User: A lone tryptophan sits in the binding site of this target, a putative nickel-responsive regulator from bacteria.

Target sequence: MSVRRFGVSLDEELLEALDSYVSDNRFANRSQAIRHLIEKDLVEEKWKCDNIVAGAITLVFSHQKNDILKKSSEIQYKYREVILSSQGFYLNEQNYLEIIAVKGPSHKLTEVSEELISIKGIQHGKLVMSKAQ

Starting minibinder: SSAEEYLRFAVSFLKPELSAFGLDNPDAEDNVVKAFIVALAQSKDIEVTFEQDGDTVTVTIKVVDEDDNEHTYILDFEFVDGKYYQVELDITH

Backbone model:
């Protein structure tokens, strides 16, 4: 078993480059600028992988917060080209499990998973993808 | 552009490890780079761990944000038909 570990800290040169990007494009803050960079550069570079995979996304959250389901539905609609189906289960009096079946390019499946798990109130989420090419 | 320079710099930290663990194919590299860049947006302090066990490589990215919340991204890759493909993404906030 091989293990490599390293840390990364933003140095002044990186921060200056990022702050110039924020100013040049009139973003409100670094977070907005970084989010835009991710969306623009990843989309514009085009996914170099063309593998279509299938998988499932699981989300666990409190069903006492109804806006999580609404936000999940909105994100699923945004990515509807990769959504096959979704199903929900009450795990107990406090927690809800949503299982979302997906199929598409691997990078799109990770993208929708990251957006879903970023919904405030979701503490954990998992994407499993097929091993088939 | 400064966006391309930022991405190139981020990849330069990852490239030796991506190559060493066989993750320098497009399917694997882009997913690791994307997760790393997303983690950079959240914090200055990021820890990346590459771990190989047999035909599996796991990339773990840990970040602590400004509110001291820990975020963990775990990417699992399996070796199939001569290259690694991502089979799992696990995110904990």

How do they meet?

Reply: Binder helix 2 lies against that tryptophan, Trp47. Binder strand 1 pairs with the target's N-terminal strand, with helix 1 packed alongside, while strand 4 pairs with its C-terminal strand. All structures and outcomes here come from computer prediction, with nothing measured in a lab.

User: Call the best binder so far the template. What does the first step, Ile46→Gln/Asp81→Glu, do to it?

Reply: The modelled interface deteriorates sharply, with no reliable placement of the binder. Ile46 in strand 1 makes a backbone hydrogen bond to target Val8, while loop residue Asp81 only grazes target Gln133. Polar glutamine may suit that valine poorly, though neither substitution is tested alone.

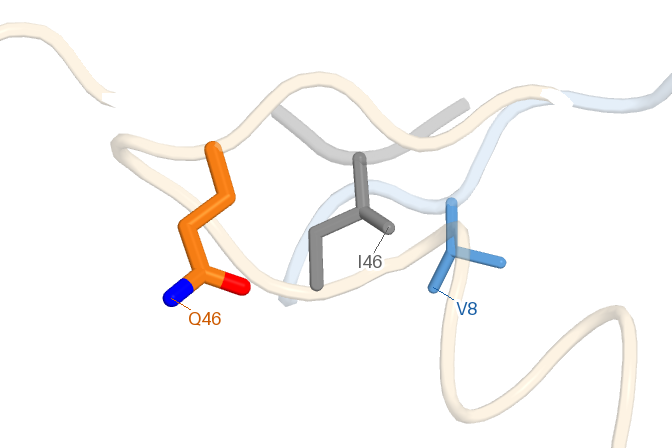
Ile46→Gln beside target Val8, with the old side chain gray, the new one orange and the target blue. These views use one predicted model apiece and draw its polar contacts as dashes; the discussion ignores those that don't recur across predictions.

User: What about Gln52→Lys/Asp90→Glu?

Reply: Predicted binding is about unchanged, so the template stays. Lys52 keeps strand 1's backbone bond to target Ser2. In strand 4, the longer Glu90 still hydrogen-bonds to target His124 and now rests against it and Lys126.

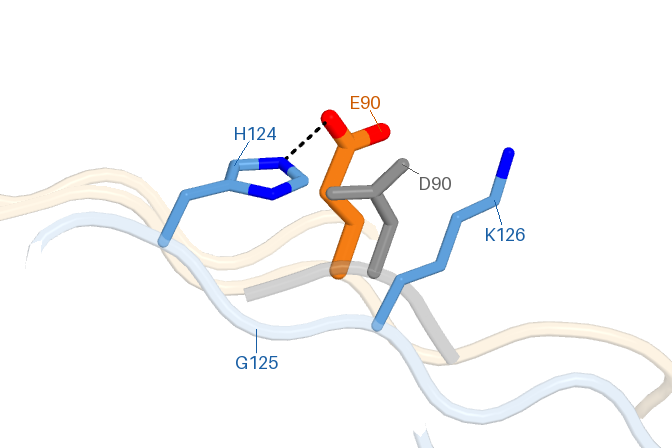
Asp90→Glu with target His124, Gly125 and Lys126.

User: And Glu78→Gln/Leu89→His?

Reply: This comes out behind in the prediction, its position uncertain. Glu78 in strand 3 forms a salt bridge with target Lys131, and Leu89 in strand 4 sits against target Thr110 and Leu127. Either removing the charge or making that packing polar could be responsible.

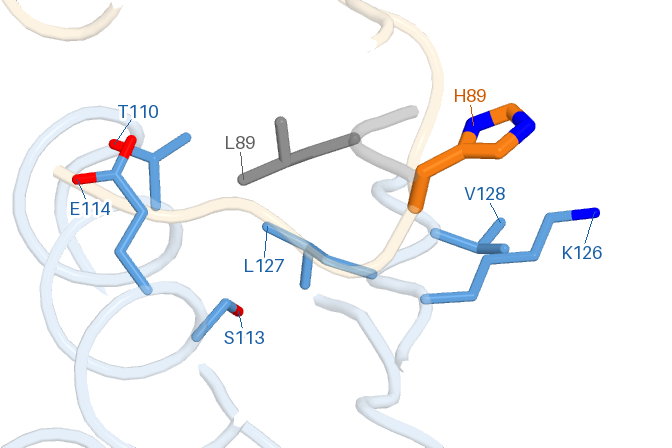
Leu89→His near target Thr110 and Leu127.

User: How does Glu17→Val fare?

Reply: It is a poorer predicted binder, with no dependable docking. Glu17 in helix 1 touches target Arg4 and Phe6, forming a salt bridge with the arginine. Valine cannot supply that charge, and its branching may also disfavor the helix.

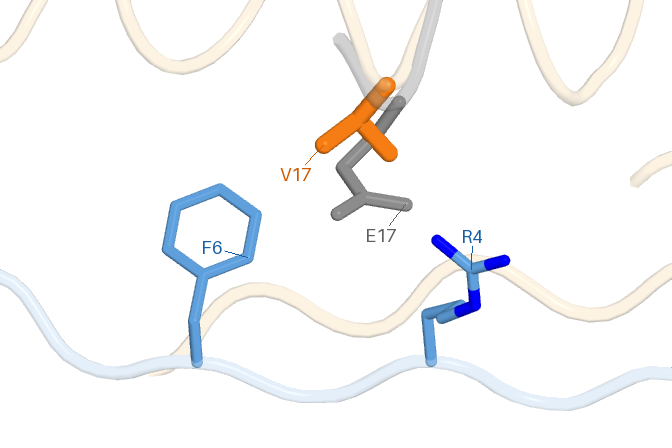
Glu17→Val with target Arg4 and Phe6.

User: What happens with Thr49→Trp/Ile91→Thr?

Reply: Predicted binding is weaker, and the arrangement becomes doubtful. Thr49 in strand 1 hydrogen-bonds to target Arg5, while Ile91 in strand 4 leans on target Glu114 and Ile117. Tryptophan's bulk or threonine's smaller hydrophobic surface might explain it.

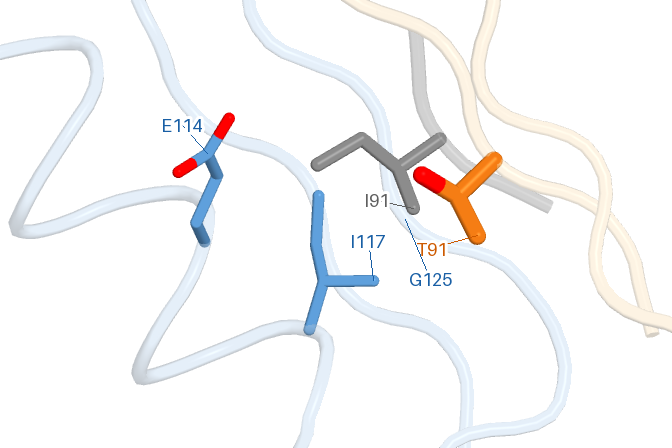
Ile91→Thr with target Glu114, Ile117 and Gly125.

User: And Asp30→Met?

Reply: The modelled interface improves, making this the template. Asp30 in helix 2 meets target Trp47, whereas methionine reaches target Cys49 and His107 as well. A flexible, nonpolar chain probably suits the aromatic surface better than a short acid. Binder Glu29 and Val33 also settle against the tryptophan, although Asp27 loses a hydrogen bond to target Asn51.

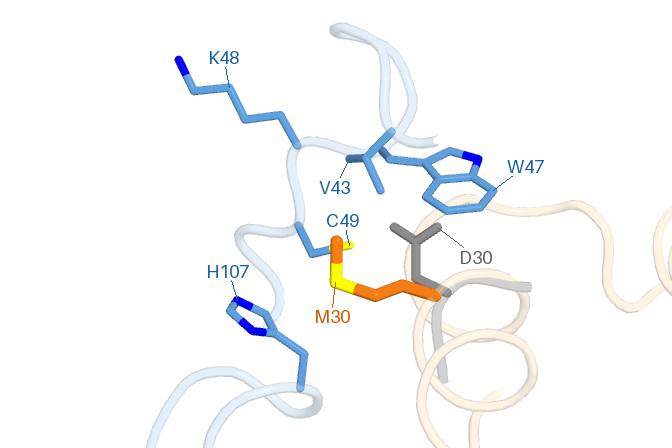
Asp30→Met among target Trp47, Cys49 and His107.

User: What about Glu51→Asn/Ile91→Asn?

Reply: It falls far behind in the prediction and cannot be placed reliably. Glu51 in strand 1 covers target Met1 and Val3, which shorter asparagine may not reach. Binder position 91 again turns polar beside target Ile117, suggesting a need for hydrophobicity, though neither step isolates it.

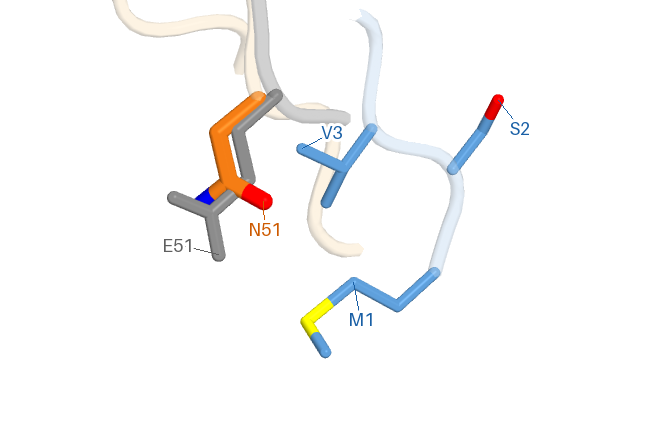
Glu51→Asn with target Met1, Ser2 and Val3.

User: How about Phe13→Leu/Lys15→Leu?

Reply: Predicted binding is much weaker, with no trustworthy complex. In helix 1, Phe13 contacts target Phe6 and Lys15 lies against target Trp47. Leucine offers neither an aromatic ring nor a positive charge, and either could matter beside those rings.

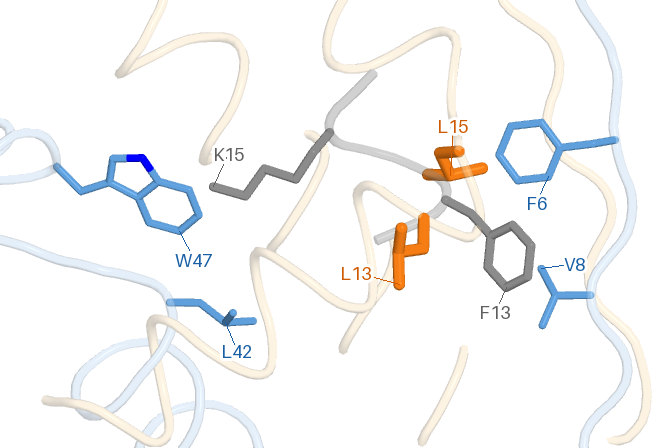
Phe13→Leu/Lys15→Leu near target Phe6 and Trp47.

User: And Lys15→Ala/Phe50→Tyr?

Reply: This is a far poorer predicted binder, of uncertain placement. Alanine trims away the chain touching target Trp47, while tyrosine adds a hydroxyl where strand 1 meets target Phe6. Burying that hydroxyl could be costly, but the effects cannot be separated.

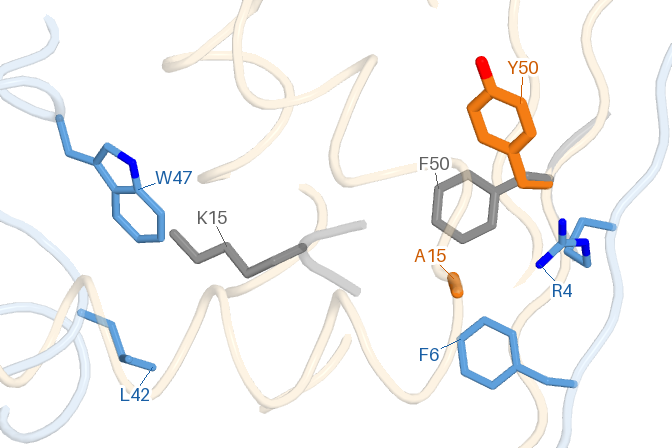
Lys15→Ala/Phe50→Tyr near target Arg4, Phe6 and Trp47.

User: What does Glu88→Gln/Leu89→Ala do?

Reply: The modelled interface deteriorates greatly, leaving no clear binding mode. Glutamine cannot keep strand 4's salt bridge to target Lys126, and alanine probably leaves a gap against target Thr110 and Leu127.

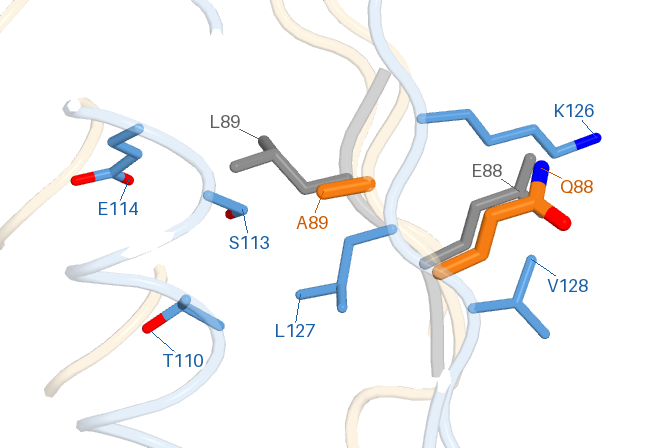
Glu88→Gln/Leu89→Ala with target Thr110, Lys126 and Leu127.

User: How does Leu40→Tyr/Tyr85→Ile fare?

Reply: It comes out far behind in the prediction, without a credible fit. Leu40 in helix 2 contacts target Leu10, where tyrosine may be too large. Tyr85 in strand 4 spans target Asn51 and Lys131, where isoleucine may be too short.

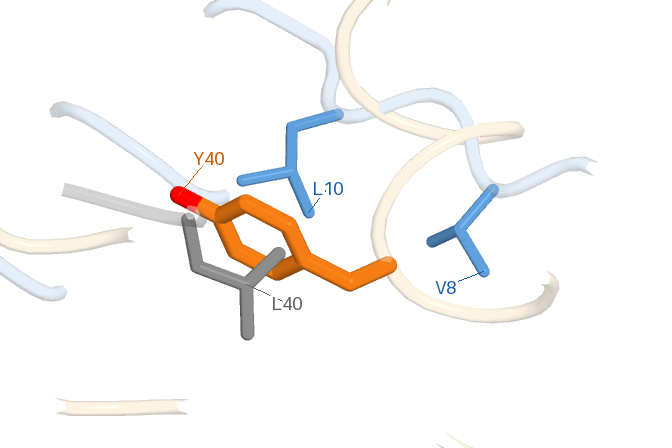
Leu40→Tyr with target Val8 and Leu10.

User: And Ala41→Phe/Gln86→Val?

Reply: Predicted binding is far weaker, and the new contacts are uncertain. Ala41 in helix 2 sits close enough to target Arg30 to hydrogen-bond through its backbone, so a phenyl ring could clash. Valine may also lose strand 4's packing against target Met129.

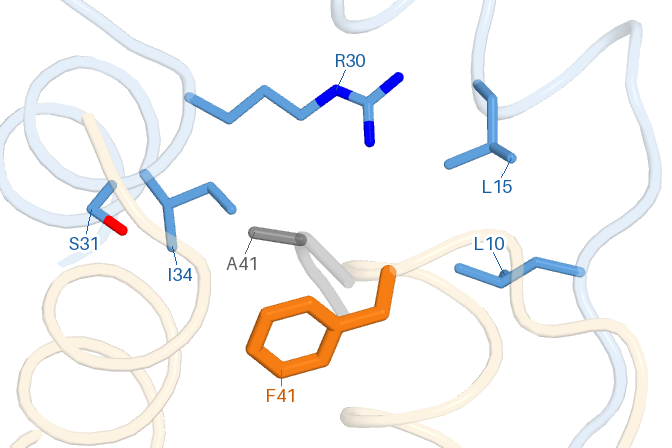
Ala41→Phe near target Arg30, Ser31 and Ile34.

User: What about Val38→Asn/Val87→Ile?

Reply: This is a better predicted binder, and both substitutions join the template. Val38 in helix 2 hardly reaches target Glu114, whereas asparagine's amide hydrogen-bonds to it. Ile87 preserves strand 4's backbone bond to target Met129, and binder Asp90 gains a salt bridge to target Lys126. Either substitution could account for the gain.

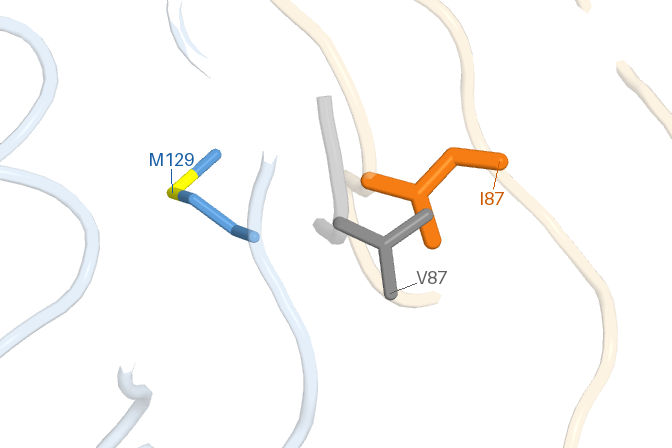
Val87→Ile beside target Met129.

User: What happens with Thr49→Val?

Reply: The modelled interface deteriorates severely. Thr49 only brushes target Arg5 in this template, and valine actually packs against it. Elsewhere, contacts with target Cys49, Asn51 and Val128 are lost, but the local contacts do not explain so large a drop.

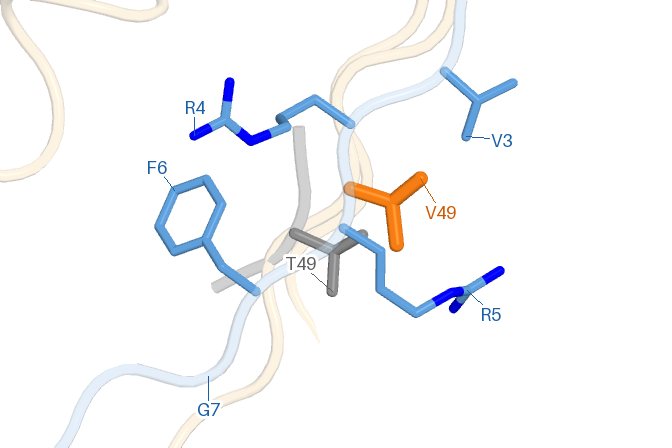
Thr49→Val alongside target Val3 through Gly7.

User: And Asn38→His?

Reply: It comes out about level in the prediction, so the template keeps asparagine. Histidine trades the hydrogen bond to target Glu114 for one to target Ser118, suggesting that either polar partner serves.

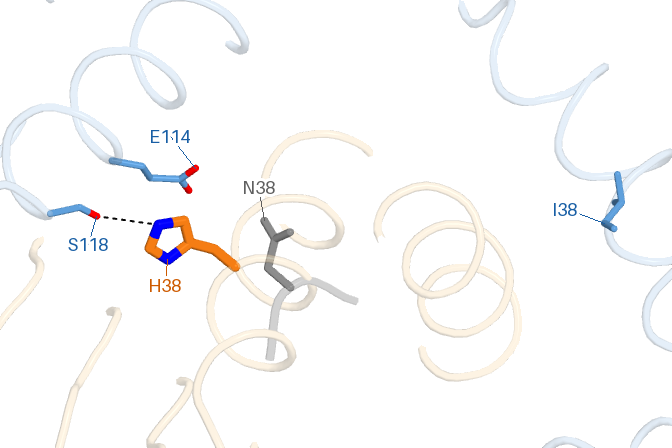
Asn38→His with target Ile38, Glu114 and Ser118.

User: How about Arg8→Asn/Ile46→Leu?

Reply: Predicted binding is stronger, and the template takes both. Binder position 8, in helix 1, has no consistent target contact before or after. Ile46 only skims target Val8 at this stage, whereas leucine packs against it and makes the backbone hydrogen bond. Leucine's shape may fit better, though its effect is not isolated. Binder Met30 also gains contacts with target Ile38 and Leu42, and binder Pro26 with target Lys48.

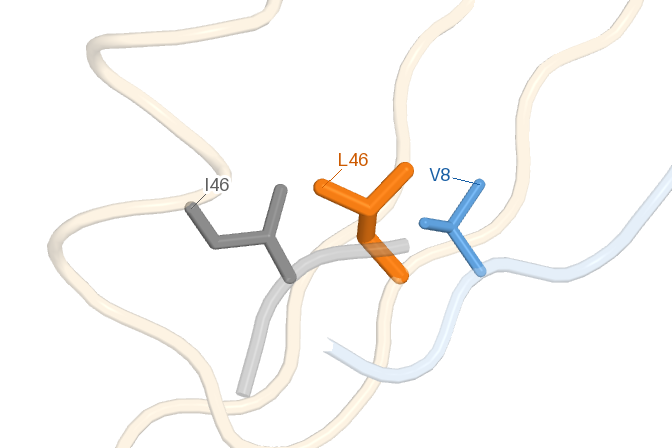
Ile46→Leu beside target Val8.

User: What does Pro26→Tyr/Glu88→Pro do?

Reply: It gives a much poorer predicted binder with no convincing placement, so the template stands. Tyrosine adds bulk where helix 2 meets target Lys48. Proline removes the salt bridge to target Lys126 and may distort strand 4.

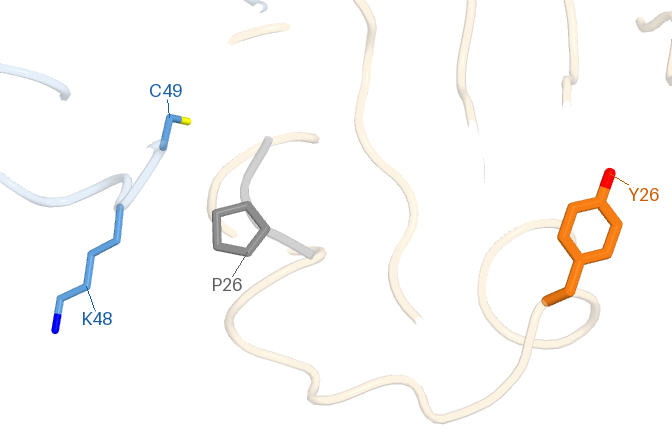
Pro26→Tyr near target Lys48 and Cys49.

User: Which design is best overall?

Reply: The template carrying Arg8→Asn/Asp30→Met/Val38→Asn/Ile46→Leu/Val87→Ile comes out far ahead of the start in the prediction, with a confidently modelled interface.

Its sequence: SSAEEYLNFAVSFLKPELSAFGLDNPDAEMNVVKAFINALAQSKDLEVTFEQDGDTVTVTIKVVDEDDNEHTYILDFEFVDGKYYQIELDITH

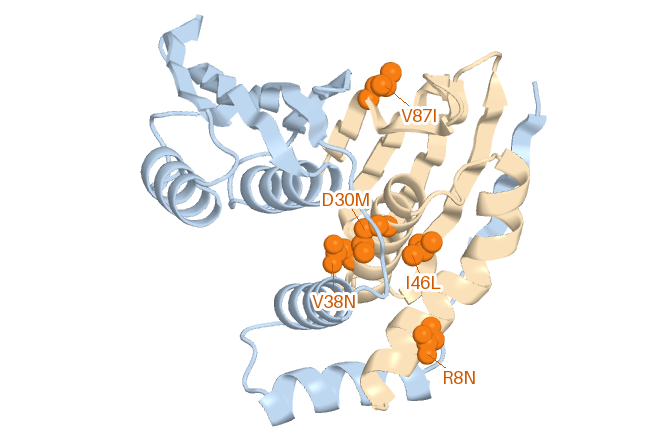
The whole final complex, target pale blue and binder pale orange, with side chains that differ from the start as orange spheres.

User: So what does this target want from a binder?

Reply: The predictions favor backbone pairing with both target strands, supported by hydrophobic side chains: binder Leu46 against target Val8, binder Phe13 and Phe50 against target Phe6, and binder Leu89 and Ile91 against target Leu127 and Ile117. Beside target Trp47, they prefer methionine to aspartate at binder position 30, the only gain traced to a single substitution.

They also favor acids at binder positions 17 and 88, facing target Arg4 and Lys126, threonine at 49, and possibly a hydrogen-bonding side chain at 38. They disfavor valine at binder positions 17 and 49. Less certainly, since those substitutions come in pairs, they argue against polar residues at 46, 89 and 91, shrinking Leu89, replacing Lys15, adding bulk at 40 or 41, and putting proline in strand 4.